# Design review: an antibody Fv against PqqD

The target was the pyrroloquinoline quinone biosynthesis peptide chaperone PqqD from a Deltaproteobacteria bacterium.

Target sequence: MIPATGKPSLAPKARLRFDRISGGDMLLYPERGLALNGTAASILKLCDGDRTVEGIVGELHREYLDRTDDDVRHEVSEFLEDLLKRGLLRVLG

Starting heavy and light variable domains, each numbered sequentially: VH: QVQLVQSGAEVKKPGASVKLSCKASGYSLTNSYINWVRQAPGQGLEWIGRILMPSGATSYAQKFQGRATLTADESTSTAYMELSSLRSEDTAVYFCARASALTNDYYMDYWGQGTLVTVSS VL: DIQMTQSPSSLSASVGDRVTITCRASQSIGYSLNWYQQKPGKAPKLLIYAADYLQSGVPSRFSGSGSGTDFTLTISSLQPEDFATYYCQQDYSDVDTFGQGTKVEIK

All structures and changes in binding described here were predicted by computation, and none was measured.

## Light p.Leu54Ile

With light p.Leu54Ile in CDR-L2, the first candidate's predicted affinity was about that of the starting design, which remained the incumbent. Leucine only grazed target Lys85, as did isoleucine. Moving the branch of so peripheral a side chain apparently mattered little.

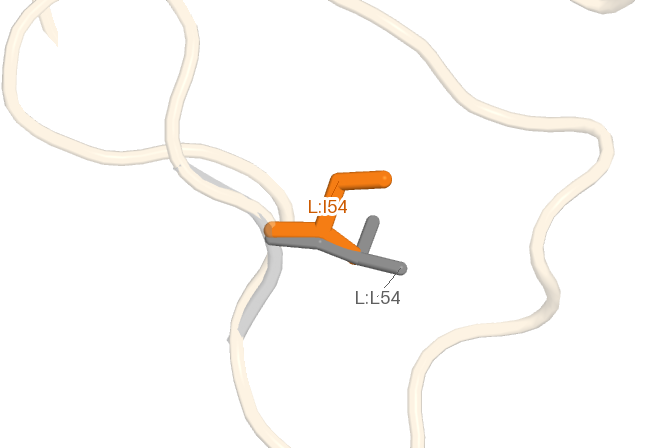
Light p.Leu54Ile, with the old side chain gray and the new one orange; target residues, blue in these close-ups, are too distant to appear here. In every panel, a dashed line is a polar contact in that particular model; the text counts only contacts that most of the models share.

## Light p.Leu54Glu

With light p.Leu54Glu, the binder was predicted to hold the target about as firmly as the incumbent did. Glutamate could in principle have paired with target Lys85, but the contact stayed marginal and no salt bridge formed. The edit was not kept.

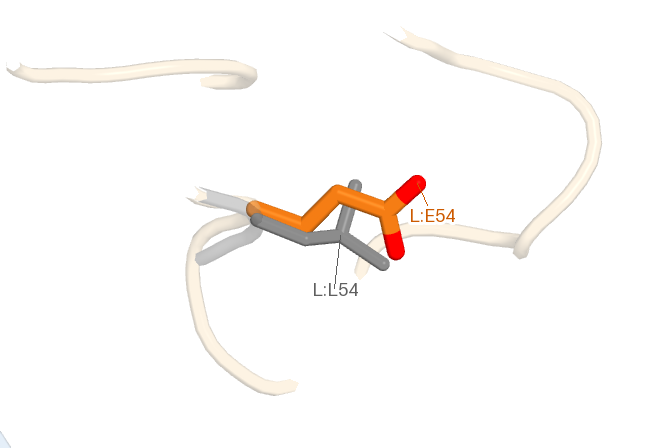
Light p.Leu54Glu, with no target residue near enough to draw.

## Heavy p.Asp109Asn

Judged against the incumbent, the heavy p.Asp109Asn candidate had a firmer predicted hold. The CDR-H3 aspartate had placed a negative charge beside Glu78, on an acidic helical face of the target. Asparagine, similar in size but neutral, hydrogen-bonded to that glutamate instead. Trading repulsion for a hydrogen bond probably explained the gain, which came even though heavy Leu102 lost touch with target Ala40. This candidate became the incumbent.

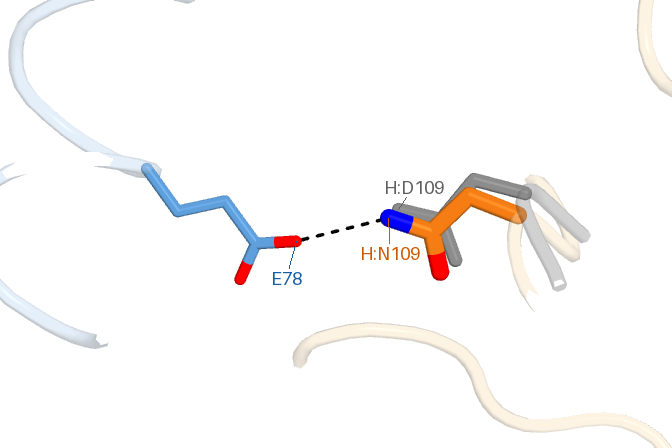
Heavy p.Asp109Asn beside target Glu78.

## Heavy p.Tyr27Trp

In this binder, heavy p.Tyr27Trp left computed binding essentially unaltered. The CDR-H1 tyrosine lay against target His74, and tryptophan did the same, while neighboring heavy Ser28 gained a hydrogen bond to target Asp71. Neither that bond nor the larger ring brought a clear benefit, and tyrosine stayed.

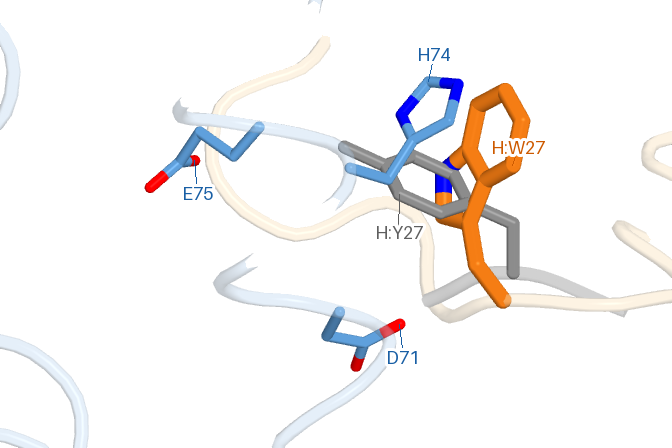
Heavy p.Tyr27Trp with target Asp71, His74 and Glu75.

## Heavy p.Leu102Arg

With heavy p.Leu102Arg, predicted binding came out weaker than for the incumbent. The CDR-H3 leucine had nestled against target Thr39, Glu75 and Phe79, its backbone hydrogen-bonded to that of target Asn37. Arginine preserved the backbone bond, lay against Asn37, Glu78 and Phe79, and formed salt bridges with Glu75 and Glu78. However, the Thr39 contact disappeared, and heavy Thr103 came away from target Phe79.

The site seemed to prefer a compact hydrophobic side chain, and the salt bridges may not have repaid the cost of stripping water from the charges. Leucine was retained.

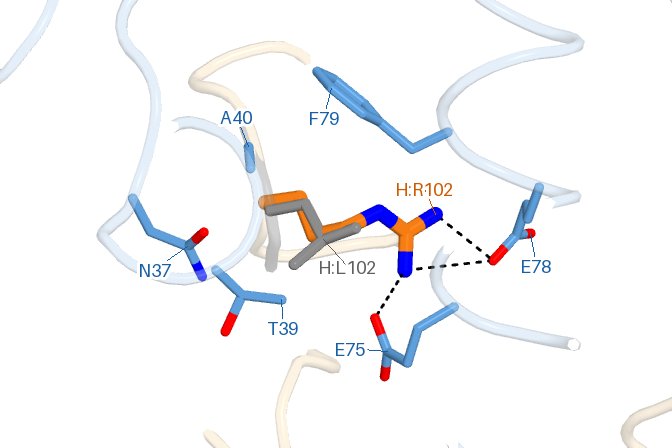
Heavy p.Leu102Arg among target Asn37, Thr39, Ala40, Glu75, Glu78 and Phe79.

## Light p.Leu54Phe

Compared with the incumbent, light p.Leu54Phe produced roughly equivalent binding in the model and was set aside. Phenylalanine merely brushed target Lys85, although heavy Asp105 picked up a contact with target Leu34. Branched, acidic and aromatic replacements had now behaved alike, suggesting that this side chain contributed little.

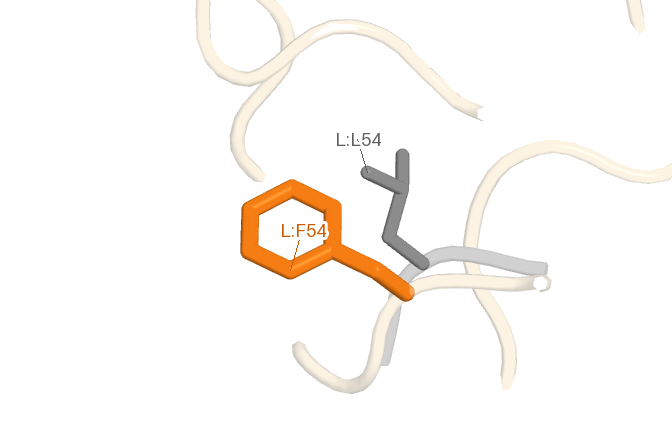
Light p.Leu54Phe, with no target residue in drawing range.

## Heavy p.Tyr27Arg / heavy p.Leu102Tyr / light p.Tyr31Phe

With heavy p.Tyr27Arg / heavy p.Leu102Tyr / light p.Tyr31Phe, predicted affinity was far lower than the incumbent's, and no edit was kept. Heavy Arg27 still met target His74 and added a salt bridge to Asp70. Light Phe31, in CDR-L1, rested on target Arg32 as tyrosine had. Heavy Tyr102 maintained the backbone bond to target Asn37 and hydrogen-bonded to Glu78, but left Thr39.

Nearby, heavy Asn31 gained contact with target Thr39 but lost its hydrogen bond to Glu75. Heavy Ser28 lost its backbone bond to target Asp71, and heavy Thr103 again left target Phe79. The echo of the arginine candidate made bulk at heavy position 102 a suspect, but the edits could not be separated.

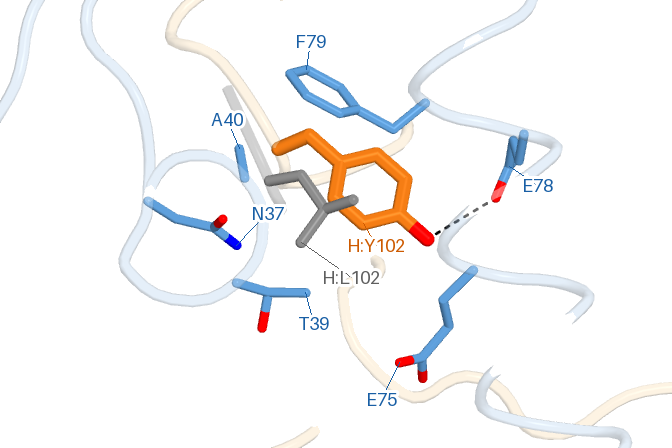
Heavy p.Leu102Tyr among target Asn37, Thr39, Ala40, Glu75, Glu78 and Phe79.

## Heavy p.Ser100Pro

With heavy p.Ser100Pro, the binder was expected to hold the target less firmly, so serine stayed. Both residues made only glancing contact with target Glu78, leaving the loss unexplained by contacts. Proline restricts the backbone and removes its amide hydrogen, which may have strained CDR-H3 just ahead of its binding segment.

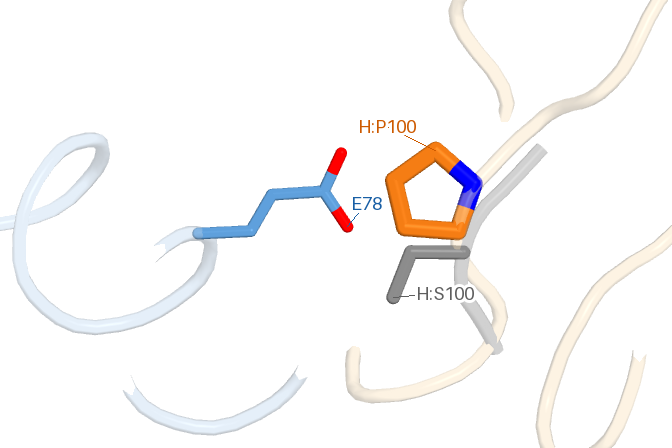
Heavy p.Ser100Pro near target Glu78.

## Heavy p.Met53Phe / heavy p.Ala57Ser / heavy p.Asp105Glu

Against the incumbent, heavy p.Met53Phe / heavy p.Ala57Ser / heavy p.Asp105Glu gave a firmer modelled hold, and all three edits were carried forward. The two CDR-H2 positions, 53 and 57, made no lasting target contact before or after. In CDR-H3, Glu105 kept the aspartate's salt bridge to target Arg86 and also lay against Leu34, although its charge came near that of target Asp82.

Light Tyr49 and the backbone of light Leu54 gained hydrogen bonds to target Lys85, and heavy Leu102 regained target Ala40. Meanwhile, heavy Thr103 left target Phe79, and heavy Tyr107 lost its hydrogen bond to target Asp82. Glutamate's longer reach may have helped, but no candidate isolated it.

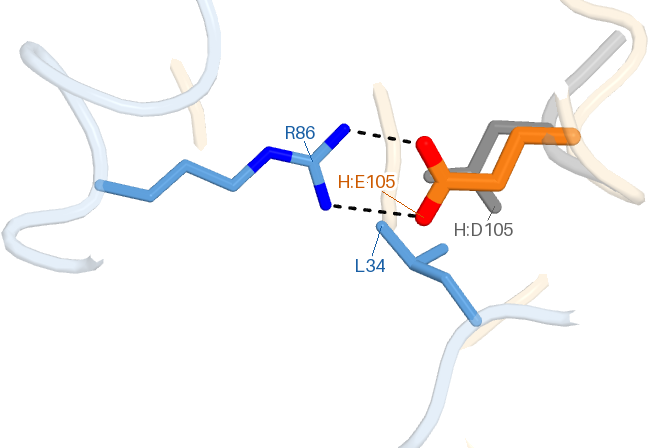
Heavy p.Asp105Glu with target Leu34 and Arg86.

## Light p.Gly30Asp

Light p.Gly30Asp did not appreciably alter predicted binding and was dropped. Neither residue at this CDR-L1 position engaged the target consistently, so the new charge had no partner there. Elsewhere, light Tyr49 gained contact with target Arg86, while heavy Leu102 lost target Ala40.

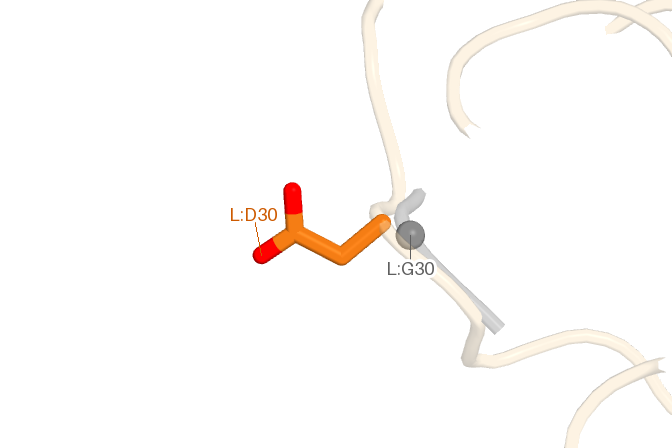
Light p.Gly30Asp, with no target residue close enough to show.

## Light p.Asp52Asn

With light p.Asp52Asn, computed binding came out about equal to the incumbent's. The CDR-L2 aspartate's salt bridge to Arg32, on a target strand, became a hydrogen bond from asparagine. A neutral polar partner apparently served this arginine as well as a charged one. Aspartate remained in place.

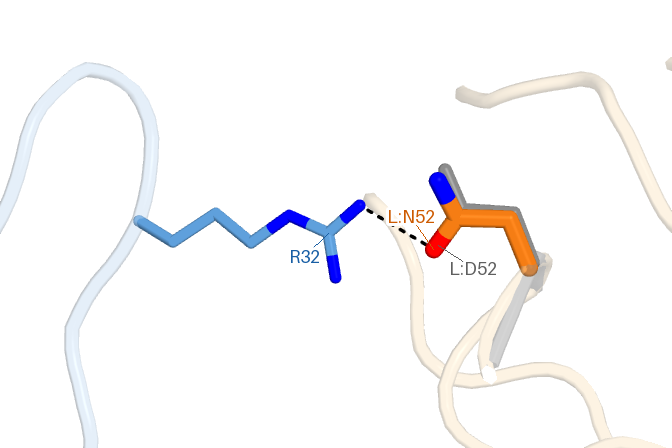
Light p.Asp52Asn beside target Arg32.

## Heavy p.Pro54Asp

Heavy p.Pro54Asp produced predicted binding equivalent to the incumbent's and was not adopted. This CDR-H2 position had no persistent target contact with either residue, which probably explained why so different a side chain was tolerated.

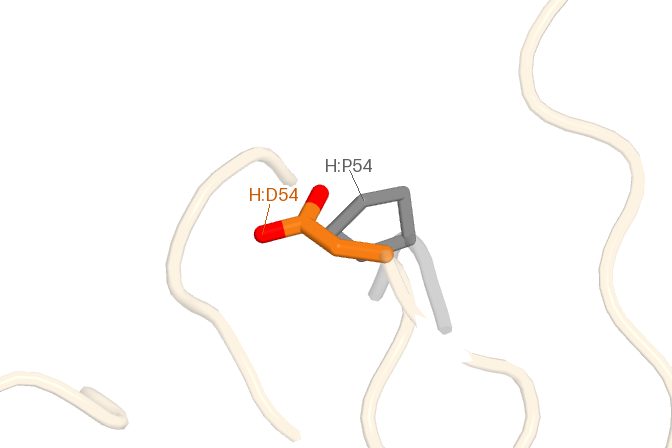
Heavy p.Pro54Asp, with no target residue near enough to appear.

## Heavy p.Tyr106Lys

The heavy p.Tyr106Lys candidate had higher predicted affinity than the incumbent and replaced it. Neither tyrosine nor lysine at this CDR-H3 position made sustained contact with the target, so direct contacts did not explain the gain. Heavy Thr103, however, recovered target Phe79, and light Tyr49 settled against target Lys85 and Arg86. Lysine may have acted indirectly, by changing how the loop sat or by offsetting nearby negative charge.

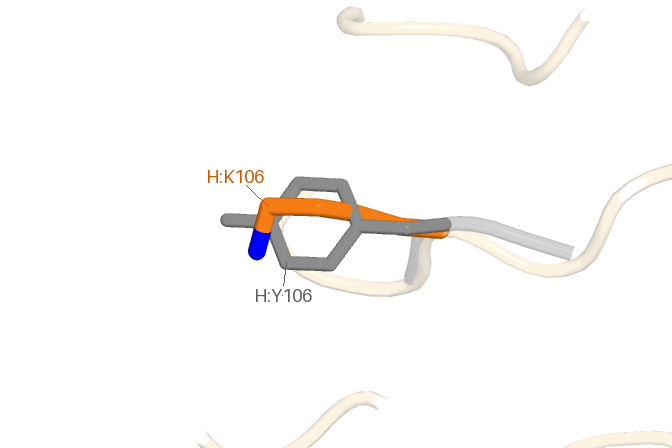
Heavy p.Tyr106Lys, with no target residue within drawing distance.

## Heavy p.Thr30Asp

With heavy p.Thr30Asp, the modelled binder held the target about as firmly as before, and threonine was kept. In CDR-H1, simple contact with Arg67 on a target loop became a salt bridge, and heavy Asn31 settled against target Glu75. Water competes well for charges on surface loops, which may be why the new pair added so little.

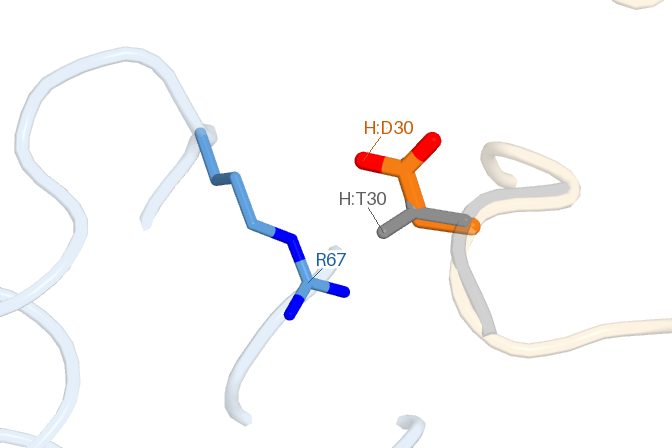
Heavy p.Thr30Asp beside target Arg67.

## Heavy p.Thr103Tyr / heavy p.Asn104Thr / light p.Tyr53Gln

Judged against the incumbent, heavy p.Thr103Tyr / heavy p.Asn104Thr / light p.Tyr53Gln had a much looser predicted hold and was discarded. In CDR-H3, Tyr103 retained threonine's contacts with target Leu34 and Phe79, reached Leu36 and hydrogen-bonded to Asp82. Heavy Thr104 preserved the backbone pairing with target Ala35 but lost the bond that the asparagine side chain had made to the same backbone.

In CDR-L2, Gln53 lay against target Arg86 as tyrosine had, while light Ser56 lost its hydrogen bond to target Lys85. Crowding at heavy 103, the missing asparagine bond and the loss of the light-chain ring were all plausible causes, and none was tested alone.

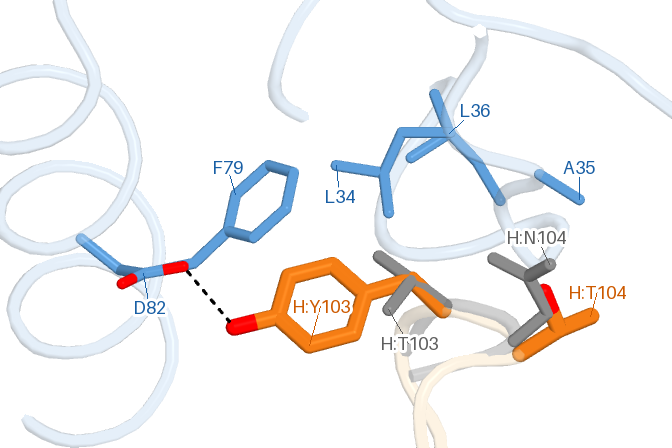
Heavy p.Thr103Tyr / heavy p.Asn104Thr with target Leu34, Ala35, Leu36, Phe79 and Asp82.

## Heavy p.Tyr27Ala / light p.Tyr31Phe / light p.Ala50Ser

Together, heavy p.Tyr27Ala / light p.Tyr31Phe / light p.Ala50Ser left predicted binding much as it was, and the incumbent stood. Heavy Ala27 still touched target His74, and light Phe31 still lay against target Arg32. Light Ser50, in CDR-L2, kept alanine's backbone hydrogen bond to that arginine. Unless the edits offset one another, neither the ring at heavy 27 nor the hydroxyl at light 31 was essential.

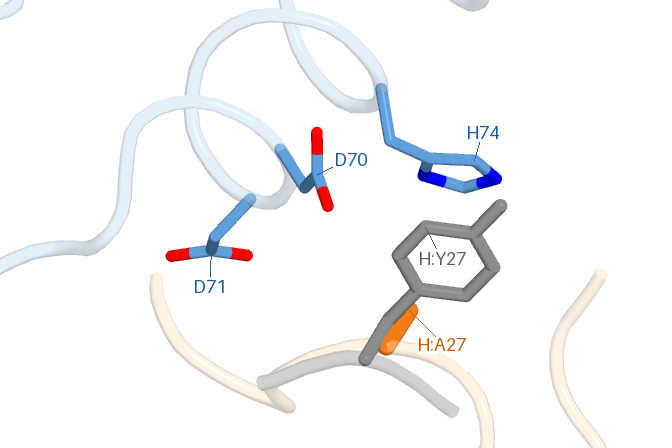
Heavy p.Tyr27Ala with target Asp70, Asp71 and His74.

## Heavy p.Ser28Tyr / heavy p.Thr103Gly / light p.Tyr53Arg

With heavy p.Ser28Tyr / heavy p.Thr103Gly / light p.Tyr53Arg, computed binding came out far weaker than for the incumbent, and the edits were rejected. Heavy Tyr28, in CDR-H1, touched target Arg67 and Asp71 but lost serine's backbone bond to Asp71. Heavy Gly103 gave up threonine's packing against target Leu34 and Phe79, only skimming Leu34, Ala35 and Leu36. Light Arg53 stayed against target Arg86 but brought positive charge near Arg32.

Heavy Asn104 also lost its side-chain bond to target Ala35, and light Tyr49 let go of target Lys85, although heavy Asn31 gained packing with target Glu75. Each edit carried a plausible cost, so none could be singled out.

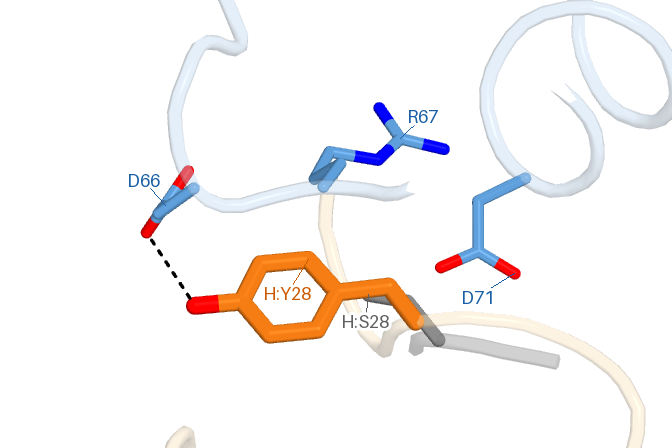
Heavy p.Ser28Tyr with target Asp66, Arg67 and Asp71.

## The final design

The best design was the incumbent carrying heavy p.Met53Phe / p.Ala57Ser / p.Asp105Glu / p.Tyr106Lys / p.Asp109Asn, with the light chain unchanged. It was predicted to bind far better than the starting design, and its interface was modelled with confidence.

Final sequences: VH: QVQLVQSGAEVKKPGASVKLSCKASGYSLTNSYINWVRQAPGQGLEWIGRILFPSGSTSYAQKFQGRATLTADESTSTAYMELSSLRSEDTAVYFCARASALTNEKYMNYWGQGTLVTVSS VL: DIQMTQSPSSLSASVGDRVTITCRASQSIGYSLNWYQQKPGKAPKLLIYAADYLQSGVPSRFSGSGSGTDFTLTISSLQPEDFATYYCQQDYSDVDTFGQGTKVEIK

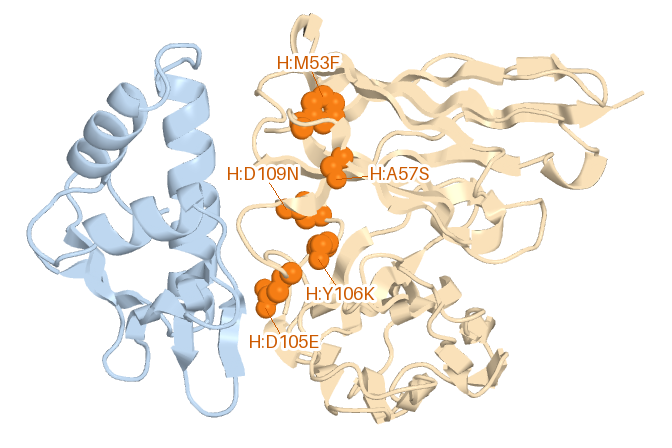
The whole final complex, with the target pale blue, the binder pale orange and side chains that differ from the start as orange spheres.

## What this target wants from a binder

The predictions favored a CDR-H3 whose backbone bonded to target Asn37 through heavy Ala101 and Leu102, and to target Ala35 through heavy Asn104. Compact leucine suited heavy 102, against target Thr39, Ala40, Glu75 and Phe79. Heavy Thr103 covered target Leu34 and Phe79, and the Asn104 side chain added a bond to Ala35. Both looked worth preserving, though they were only changed in combinations.

Beside target Glu78, already paired with heavy Arg98, the models preferred a neutral hydrogen-bonding amide at heavy 109. They also favored lysine over tyrosine at heavy 106, apparently indirectly. An acidic side chain at heavy 105 paired with target Arg86 throughout.

Around this core, heavy Ser28 and Asn31 bonded to target Asp71, Asn37, Thr39 and Glu75. Light Tyr49, in the framework, joined light Tyr53 and Ser56 in covering target Asp82, Lys85 and Arg86, while target Arg32 accepted either aspartate or asparagine at light 52. Heavy 30 and 54 and light 30 and 54 tolerated edits without gain, as did heavy 27 with tryptophan or alanine.

The predictions argued against an acid at heavy 109, proline at heavy 100 and arginine at heavy 102. Less certainly, they disfavored tyrosine at heavy 28 or 102, large size changes at heavy 103, and replacing light Tyr53. Added salt bridges did not improve predicted binding in any candidate, whereas replacing a repulsive charge with a hydrogen bond did.